# A nanobody against a DUF5615 domain

Gripping a protein by its strands poses a chemical problem: backbone hydrogen bonds demand precise alignment, while the neighbouring side chains must suit both oily and charged surfaces. The site on this bacterial DUF5615 domain-containing protein combined strands, helices and several acidic residues.

Target sequence: MASVGHDVVWAGDWPEDPGDEIILARAYDDRGILVTLDKDFGELAVFRGSPHCGILRLVDFRASQQAAVCVQVLRKHADELAAGAIITAEPGILRIRNPHHPPS

Starting nanobody: QVQLVESGGGLVQAGDSLTLSCAASGRTSLLASIGWFRQHPGKEREFVASINLSGGGTYYADSVKGRFTISRDDVKNMVYLQMNSLKPEDTAVYYCAARFRLFIKGGRLNVVYWGQGTQVTVSS

Modelled complex:
């Protein structure tokens, strides 16, 4: 299978669901963006103030649409995500919650 | 924004060498790997080679091992594919592709950003 090598490199895969705080901490440590298909995920992490390098929440997309939506958002809003924004995407709607910087 | 632009394709003879380049621009810190895929006429795209932007690990399809080498220049944000000992069956449109550094919860996604492609033609 020609794809084996490159998928293995990406596979910091969780063998089981490690819970919201653990996966968010891992994404932060690796400077990666957390993409969640679970609409409640991002609120718990933000409520507790955990650090992150951007969260993209996909809501109400069909499975066949999800990868394309990710590419569109990541291409256009990479700077906001890198700065720690939380973006919620649903059909026809994009909400961007930028990180708060008080007091400074 | 993130952009990928391929270059270096062309027409060569069997046995020749050719270097493809992929220029990555914009917020490239969000990319985890860059690689090359190729599409033969009438076929689906197939993996050729990739390089991890963290740690530098490289991977190759069996059909190109020993003939192709992927490398990168971090200062210029360039990824190169050196193609040696080219064969007519290497004729294809070659696409630069990137994967974002993503952690996915609640499902599985294969998120790949594609360049425009560059034609490589190897004549007998």
């Amino acid at each position: 299978m020609a794809s084996v090598g490159h998928d293995v490199v990406w596979a910091g895969d969780w063998p089981e669901d490690p819970g919201d705080e653990i996966i968010l901490a891992r994404a932060y440590d690796d400077r990666g963006i957390l993409v969640t298909l679970d609409k409640d995920f991002g609120e718990l992490a933000v409520f507790r103030g955990s650090p992150h390098c951007g969260i993209l929440r996909l809501v109400d997309f069909r499975a066949s649409q999800q990868a394309a939506v990710c590419v569109q958002v990541l291409r256009k809003h990479a700077d906001e995500l890198a700065a720690g924004a939380i973006i919620t995407a649903e059909p026809g709607i994009l909400r961007i919650r930028n990180p708060h910087h008080p007091p400074s | 924004q993130v952009q990928l632009v391929e270059s270096g394709g062309g027409l060569v003879q069997a046995g020749d060498s050719l270097t493809l380049s992929c220029a990555a621009s914009g917020r490239t810190s969000l990319l985890a790997s860059i690689g090359w895929f190729r599409q033969h006429p009438g076929k689906e795209r197939e993996f050729v080679a990739s390089i991890n932007l963290s740690g530098g690990g490289t991977y190759y399809a069996d059909s190109v091992k020993g003939r192709f080498t992927i490398s990168r220049d971090d200062v210029k944000n360039m990824v190169y594919l050196q193609m040696n000992s080219l064969k007519p069956e290497d004729t294809a449109v070659y696409y630069c592709a990137a994967r974002f550094r993503l952690f996915i919860k609640g499902g599985r996604l294969n998120v790949v950003y594609w360049g425009q492609g560059t034609q490589v033609t190897v004549s007998s």

All structures and changes in binding were predicted, and none was measured. Residues are numbered sequentially along each chain, without an antibody numbering scheme. Swaps always refer to the binder, and each variant was compared with the parent sequence, meaning the best design up to that point.

## CDR3 and its surroundings

The first variant combined p.Ile104Val and p.Val111Pro in CDR3, the binder's long third loop. Ile104 had only grazed target Ile23 and Val35, while Val111 rested on target Cys70. Per the model, the pair probably enhanced recognition of the target, and it became the parent sequence.

The pose shifted. Val104 packed against target Val8 and Trp10 and made backbone hydrogen bonds with Val9 and Ala11, while Pro111 added target Ala67. The extra backbone pairing may have helped, though neither swap was tested alone.

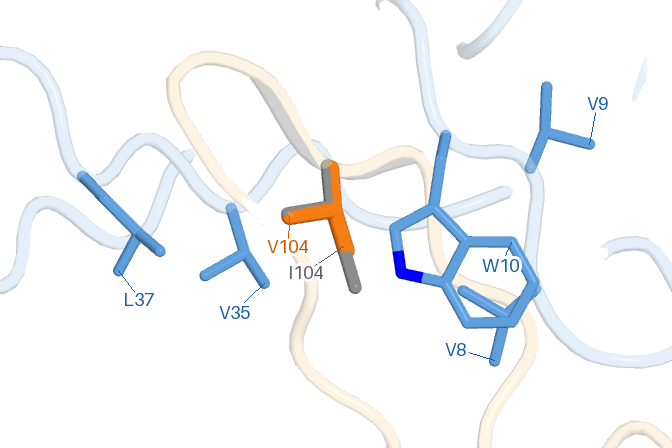
The p.Ile104Val swap (old side chain gray, new orange) beside target Val8, Val9 and Trp10 (blue). Dashes in these pictures mark polar contacts in a single prediction; a bond that most other predictions lack is treated as absent in the text.

Consider p.Ala32Arg, p.Arg101Tyr, p.Leu102Val and p.Gly107Trp together. Ala32, in CDR1, had touched target Asp7, Arg101 had paired with the backbone of target Ile33, and Gly107 had brushed target Trp10 and Leu37. Leu102 had sat among target Val8, Ile33, Val35 and Leu74. Predicted affinity fell sharply, and no reliable pose emerged. Crowding from the larger side chains or lost packing at 102 could have been responsible.

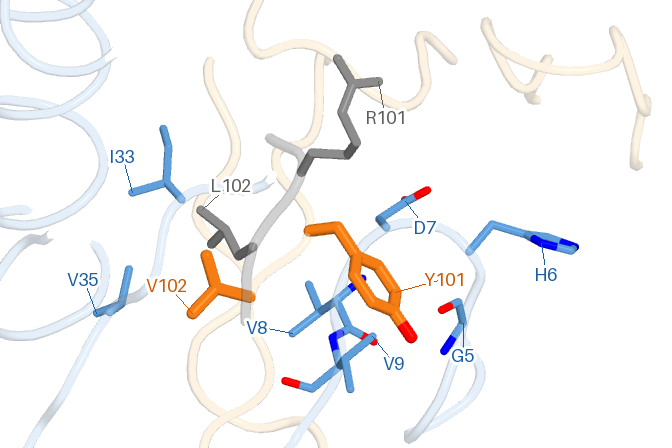
The p.Leu102Val and p.Arg101Tyr swaps, overlaid on the parent's pose near target Val8, Ile33 and Val35.

The swap p.Arg108Ser removed a side chain that lay on target Trp10 and formed a salt bridge with Asp13. By the model's reckoning, this variant was a weaker binder than the parent sequence. Ser108 barely reached target Asp13 and Leu37. Arginine can cover an aromatic ring while pairing with a carboxylate, and serine was presumably too short for either job.

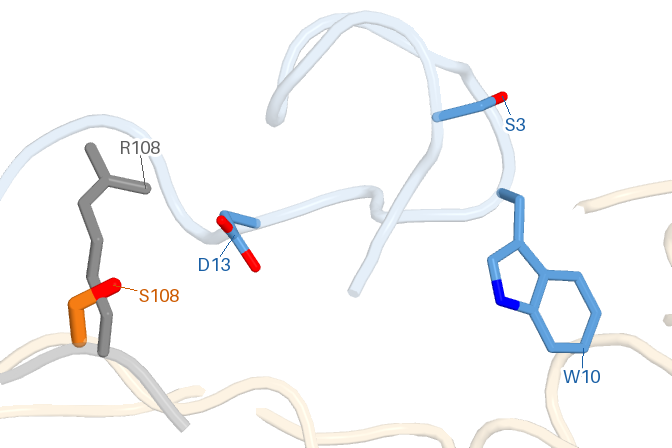
The p.Arg108Ser swap with target Trp10 and Asp13.

Next came p.Ser33Arg, p.Gly107Asp, p.Arg108Asn and p.Asn110Leu. Ser33 had hydrogen-bonded to target Asp7, the other three had all been near target Trp10, and Arg108 had also held Asp13. The model classed this variant as strongly affinity-reducing and could not place it with confidence. Removing a positive charge and adding a negative one near an acidic patch may have contributed.

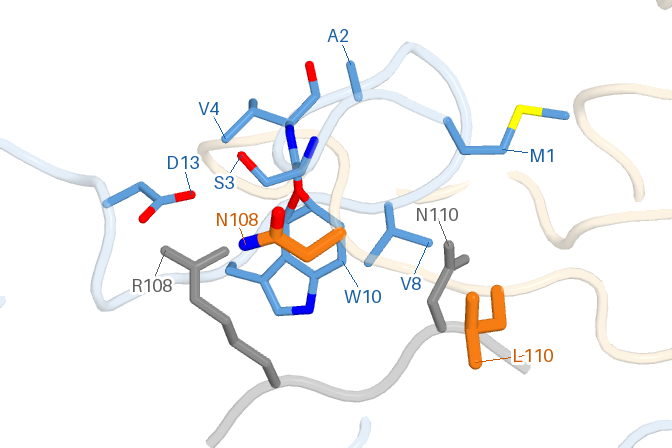
The p.Asn110Leu and p.Arg108Asn swaps, overlaid on the parent's pose near target Trp10 and Asp13.

Another variant carried p.Ala32Met, p.Phe103Leu, p.Gly106Leu and p.Tyr113Met. Ala32 had touched target Asp7, Gly106 had skimmed target Leu37 and Asp38, and Tyr113 had leaned on target Val71 and Arg75. Phe103 had filled a pocket including target Val9, Arg26, Ala27 and Leu34. Set against the parent sequence, the variant was predicted to bind far more weakly.

Leu103 kept most of its pocket, Met113 kept both partners, Leu106 packed more closely and Met32 drew back. These modest changes did not explain the drop, although the loop may have needed glycine's flexibility at 106.

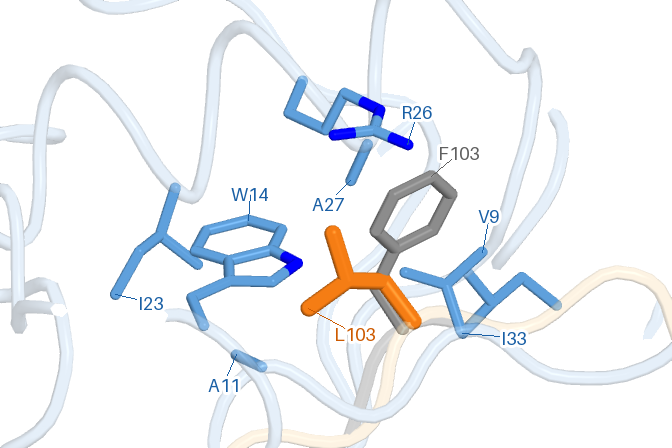
The p.Phe103Leu swap among target Val9, Trp14, Arg26 and Ala27.

## CDR1 and the helical flank

The swap p.Leu30Ile altered a CDR1 residue that packed on target Ile33 and Ala78. Per the model, it probably improved recognition, and it was carried forward. Ile30 kept both contacts and also reached target Leu74. Since the two isomers are about equally hydrophobic, the gain probably came from shape.

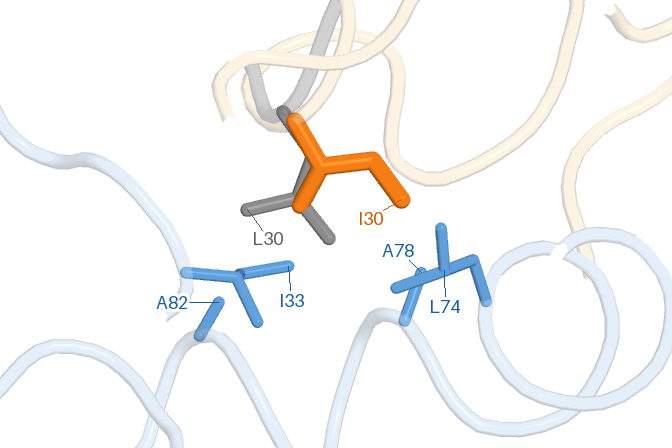
The p.Leu30Ile swap with target Ile33, Leu74 and Ala78.

Now take p.Tyr59Leu, p.Phe100Arg, p.Arg108Thr and p.Tyr113Thr. Tyr59, in CDR2, had no stable partner. Phe100 had packed on target Leu74, Arg108 on target Trp10 and Asp13, and Tyr113 on target Val71 and Arg75. Modelled affinity was greatly lowered, with no trustworthy pose. Losing Arg108 had already been costly alone, and a charge beside target Leu74 may have added to the penalty.

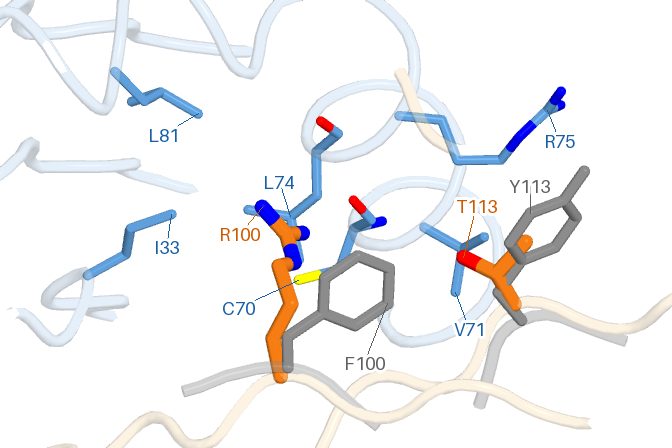
The p.Phe100Arg and p.Tyr113Thr swaps, overlaid on the parent's pose near target Val71, Leu74 and Arg75.

## The pocket beneath the target's Arg26 and Ala27

One variant joined p.Ser33Gln, p.Phe100Leu, p.Phe103Arg and p.Leu109Phe. Ser33 had bonded to target Asp7, Phe100 had touched target Leu74, Phe103 had occupied the pocket, and Leu109 had lain along target Gln66, Ala67 and Cys70. By the model's reckoning, this was a much weaker binder.

The pose moved, Gln33 met target Trp10, and Leu100 and Phe109 retained their side-chain packing. Arg103 gained a salt bridge to target Asp30 but lost Val9, Trp14 and Leu34. That bridge may have been poor compensation for hydrophobic burial, though the other swaps could share the blame.

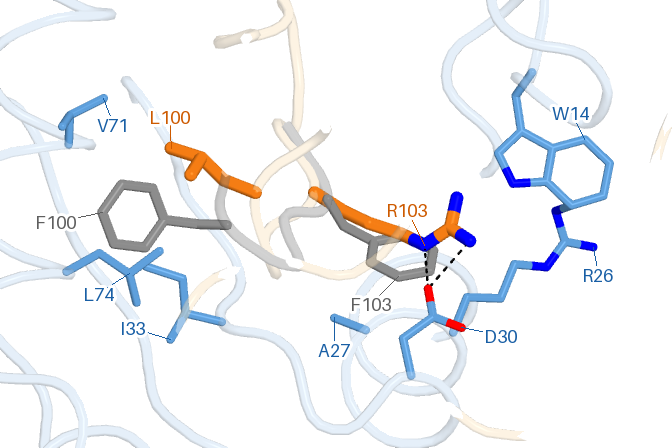
The p.Phe103Arg and p.Phe100Leu swaps with target Arg26, Ala27, Asp30 and Leu74.

A different set comprised p.Arg27Thr, p.Ser33Asn, p.Phe103Ile and p.Gly107Ala. Arg27 had formed a salt bridge with target Asp79 and Ser33 a hydrogen bond with target Asp7. Phe103 had filled the pocket, and Gly107 had grazed target Leu37. The predicted classification was affinity-enhancing, and all four swaps entered the parent sequence.

Thr27 hydrogen-bonded to target Asp79, Ile103 kept the pocket's core, and Ala107 packed on target Leu37. Asn33 made little contact, but binder Ala32, Phe47 and Ser50 engaged target Val4 or His6. The benefit could not be assigned to any one swap.

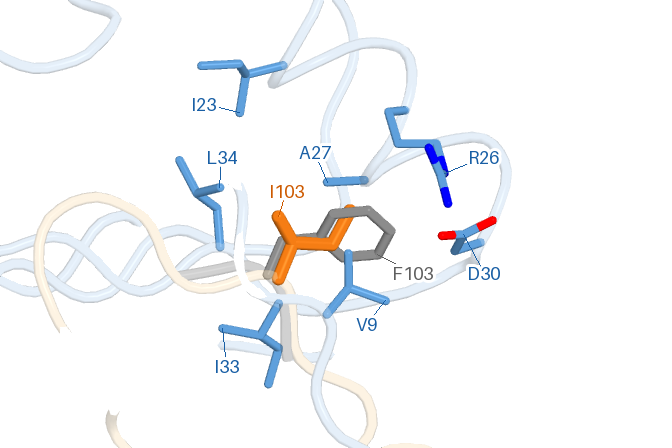
The p.Phe103Ile swap among target Val9, Arg26, Ala27 and Leu34.

## The hydrophobic patch and its rim

The swaps p.Thr27Arg, p.Ile30Leu, p.Asn52Ser and p.Arg108Gly came together. Thr27 had bonded to target Asp79, and Ile30 had packed on target Ile33, Leu74, Ala78 and Ala82. Asn52 had held the backbone of target His6, and Arg108 had engaged target Trp10 and Asp13. Of the two, variant and parent, the variant was predicted to bind far less tightly.

Arg27 regained its salt bridge and Ser52 found target Asp7, but Leu30 lost target Leu74 and Ala82, and Gly108 had no lasting contact. Both losses agreed with the earlier single swaps.

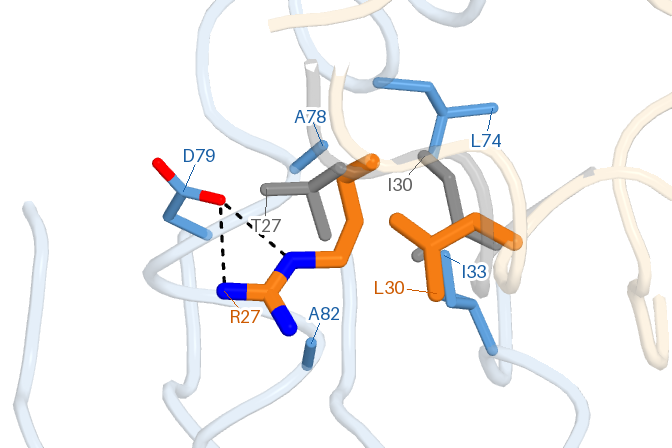
The p.Ile30Leu and p.Thr27Arg swaps with target Leu74, Ala78 and Asp79.

With p.Leu102Thr, the change fell on a residue nestled among target Val8, Ile33, Val35 and Leu74. Per the model, it probably impaired recognition. The pose shifted, and Thr102 kept only target Val35 and Leu74, losing a backbone bond to Val9 as well. A shorter, polar side chain likely filled this oily hollow poorly.

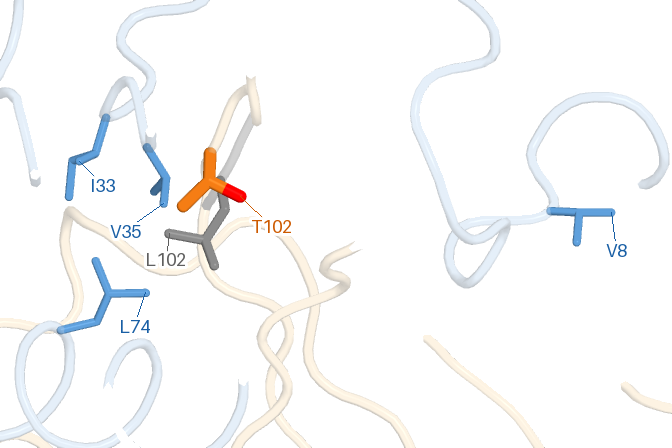
The p.Leu102Thr swap among target Val8, Ile33, Val35 and Leu74.

Consider p.Pro111Ala, at a residue resting on target Cys70. Relative to the parent sequence, predicted affinity was lowered. Ala111 still touched that cysteine, so local contacts offered little explanation. Proline's ring may have helped hold the loop in shape.

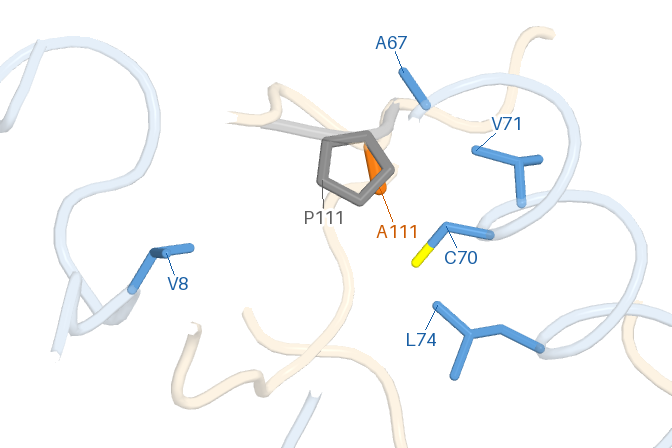
The p.Pro111Ala swap beside target Ala67, Cys70 and Val71.

Then came p.Thr27Arg, p.Ile30Ser, p.Asn33Ser and p.Ala107Gly. Thr27 had bonded to target Asp79, Ile30 had covered the patch around target Leu74, Asn33 had skirted target Val4 to His6, and Ala107 had touched target Leu37. The model judged this variant a far weaker binder.

Arg27 packed without a salt bridge, Ser33 bonded to target Asp7, Gly107 lost target Leu37, and Ser30 barely met target Ala78. Three swaps restored earlier residues, making the newly polar position 30 a plausible but unproven cause.

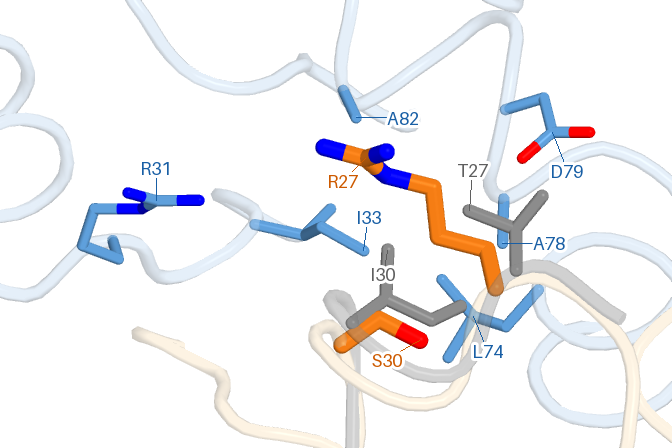
The p.Thr27Arg and p.Ile30Ser swaps with target Leu74, Ala78 and Asp79.

## Side chains along the paired strand and nearby loops

The swap p.Ile103Leu replaced a residue that packed on target Val9, Arg26, Ala27 and Leu34 and paired with the backbone of Ile33 and Val35. It was classed as roughly affinity-neutral in the prediction, and the parent sequence stayed. Leu103 preserved those contacts and added target Trp14 and Ile23. The pocket apparently accepted either isomer, and extra contacts brought no clear gain.

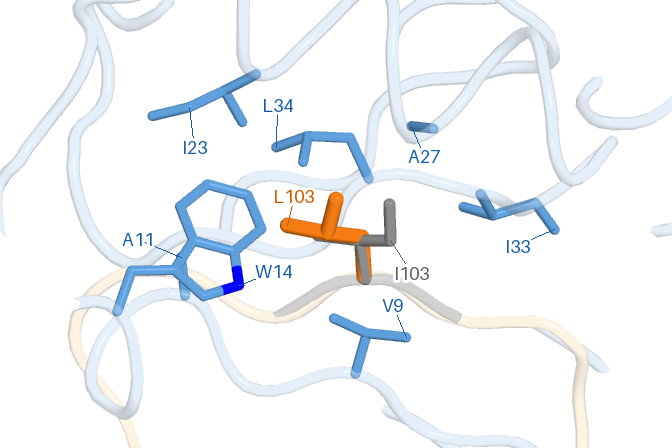
The p.Ile103Leu swap among target Val9, Trp14, Ile23 and Leu34.

The same p.Ile103Leu also appeared with p.Asn52Tyr, p.Tyr59Phe and p.Pro111Glu. Ile103 had occupied its pocket, Asn52 had bonded to target His6, Tyr59 had packed on target Val4 and Gly5, and Pro111 on target Cys70. Against the parent sequence, this variant was expected to bind much more weakly.

Tyr52 bonded to the backbone of target Gly5 and His6, Phe59 nearly lost contact, and Glu111 left target Cys70 for Ala67 and Val71. Because Leu103 was tolerated alone, suspicion fell on the other swaps, including the loss of proline.

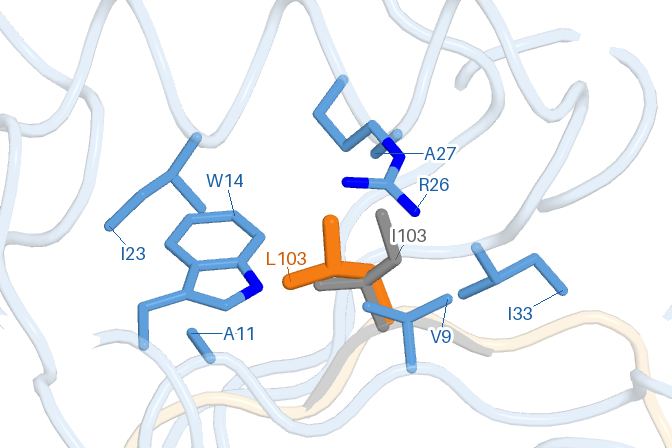
The p.Ile103Leu swap with target Val9, Trp14, Arg26 and Ala27.

The pair p.Thr27Tyr and p.Lys105Leu changed two polar contacts. Thr27 had bonded to target Asp79, while Lys105 had packed on target Ala11, Ile23 and Phe41 and formed salt bridges with Asp17 and Asp20. Per the model, the pair probably impaired recognition severely.

Both new residues added packing, but the hydrogen bond and both salt bridges vanished. Leaving those carboxylates without partners was the likeliest cost, though the swaps were not separated.

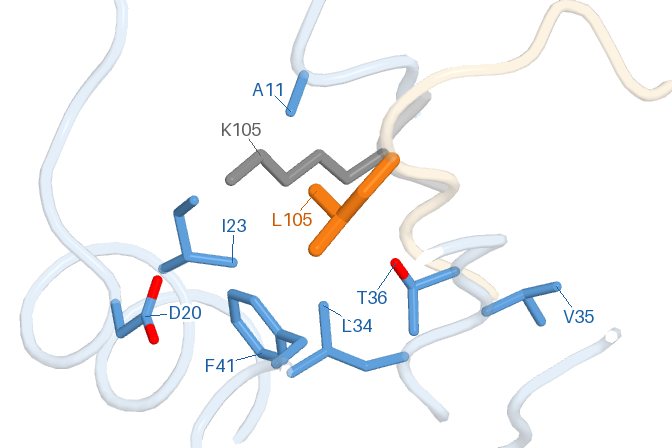
The p.Lys105Leu swap with target Asp20, Ile23 and Phe41.

Take p.Ile30Leu alone, at a residue touching target Ile33, Leu74, Ala78 and Ala82. Computed affinity was lowered relative to the parent sequence. Leu30 kept every partner except target Leu74. This mirrored the earlier opposite swap and suggested that isoleucine's branching suited the patch.

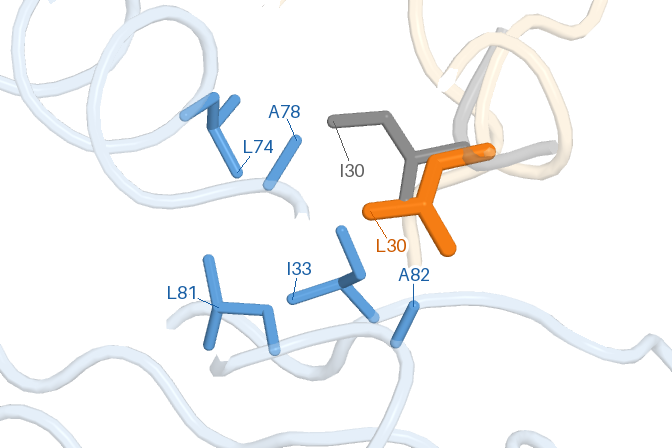
The p.Ile30Leu swap with target Ile33, Leu74, Ala78 and Ala82.

## What this target asks of a binder

The best design carried p.Arg27Thr, p.Leu30Ile, p.Ser33Asn, p.Phe103Ile, p.Ile104Val, p.Gly107Ala and p.Val111Pro. It had a confidently modelled interface and was predicted to bind far better than the starting nanobody.

Final sequence: QVQLVESGGGLVQAGDSLTLSCAASGTTSILANIGWFRQHPGKEREFVASINLSGGGTYYADSVKGRFTISRDDVKNMVYLQMNSLKPEDTAVYYCAARFRLIVKGARLNPVYWGQGTQVTVSS

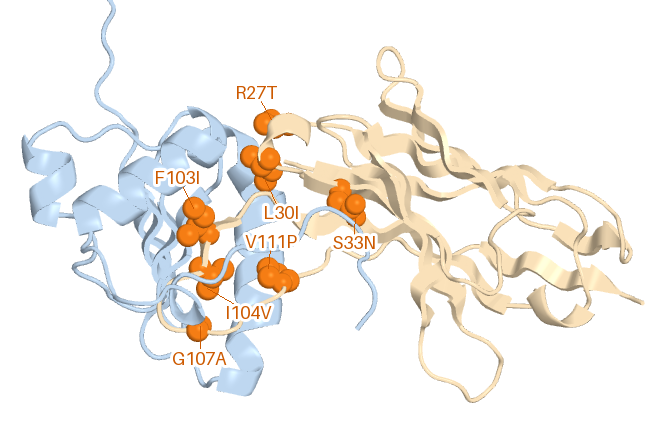
The whole final complex, with the target pale blue, the binder pale orange and side chains that differ from the start as orange spheres.

The predictions favored a CDR3 whose residues 101 to 105 paired with the target's backbone, at Ile33 and Val35 on one side and Val9 and Ala11 on the other. They favored hydrophobic side chains along that stretch: leucine at 102, isoleucine or leucine at 103, and valine at 104, though valine's contribution was never isolated. Binder Ile30 best covered target Leu74, and proline outperformed alanine at 111.

Positive charge was favored where the target was acidic, with binder Arg108 spanning target Trp10 and Asp13 and, less certainly, binder Lys105 meeting target Asp17 and Asp20. The predictions argued against shortening Arg108, replacing Pro111, putting polar residues into the hydrophobic sites, or trading the salt bridges of Lys105 for extra packing.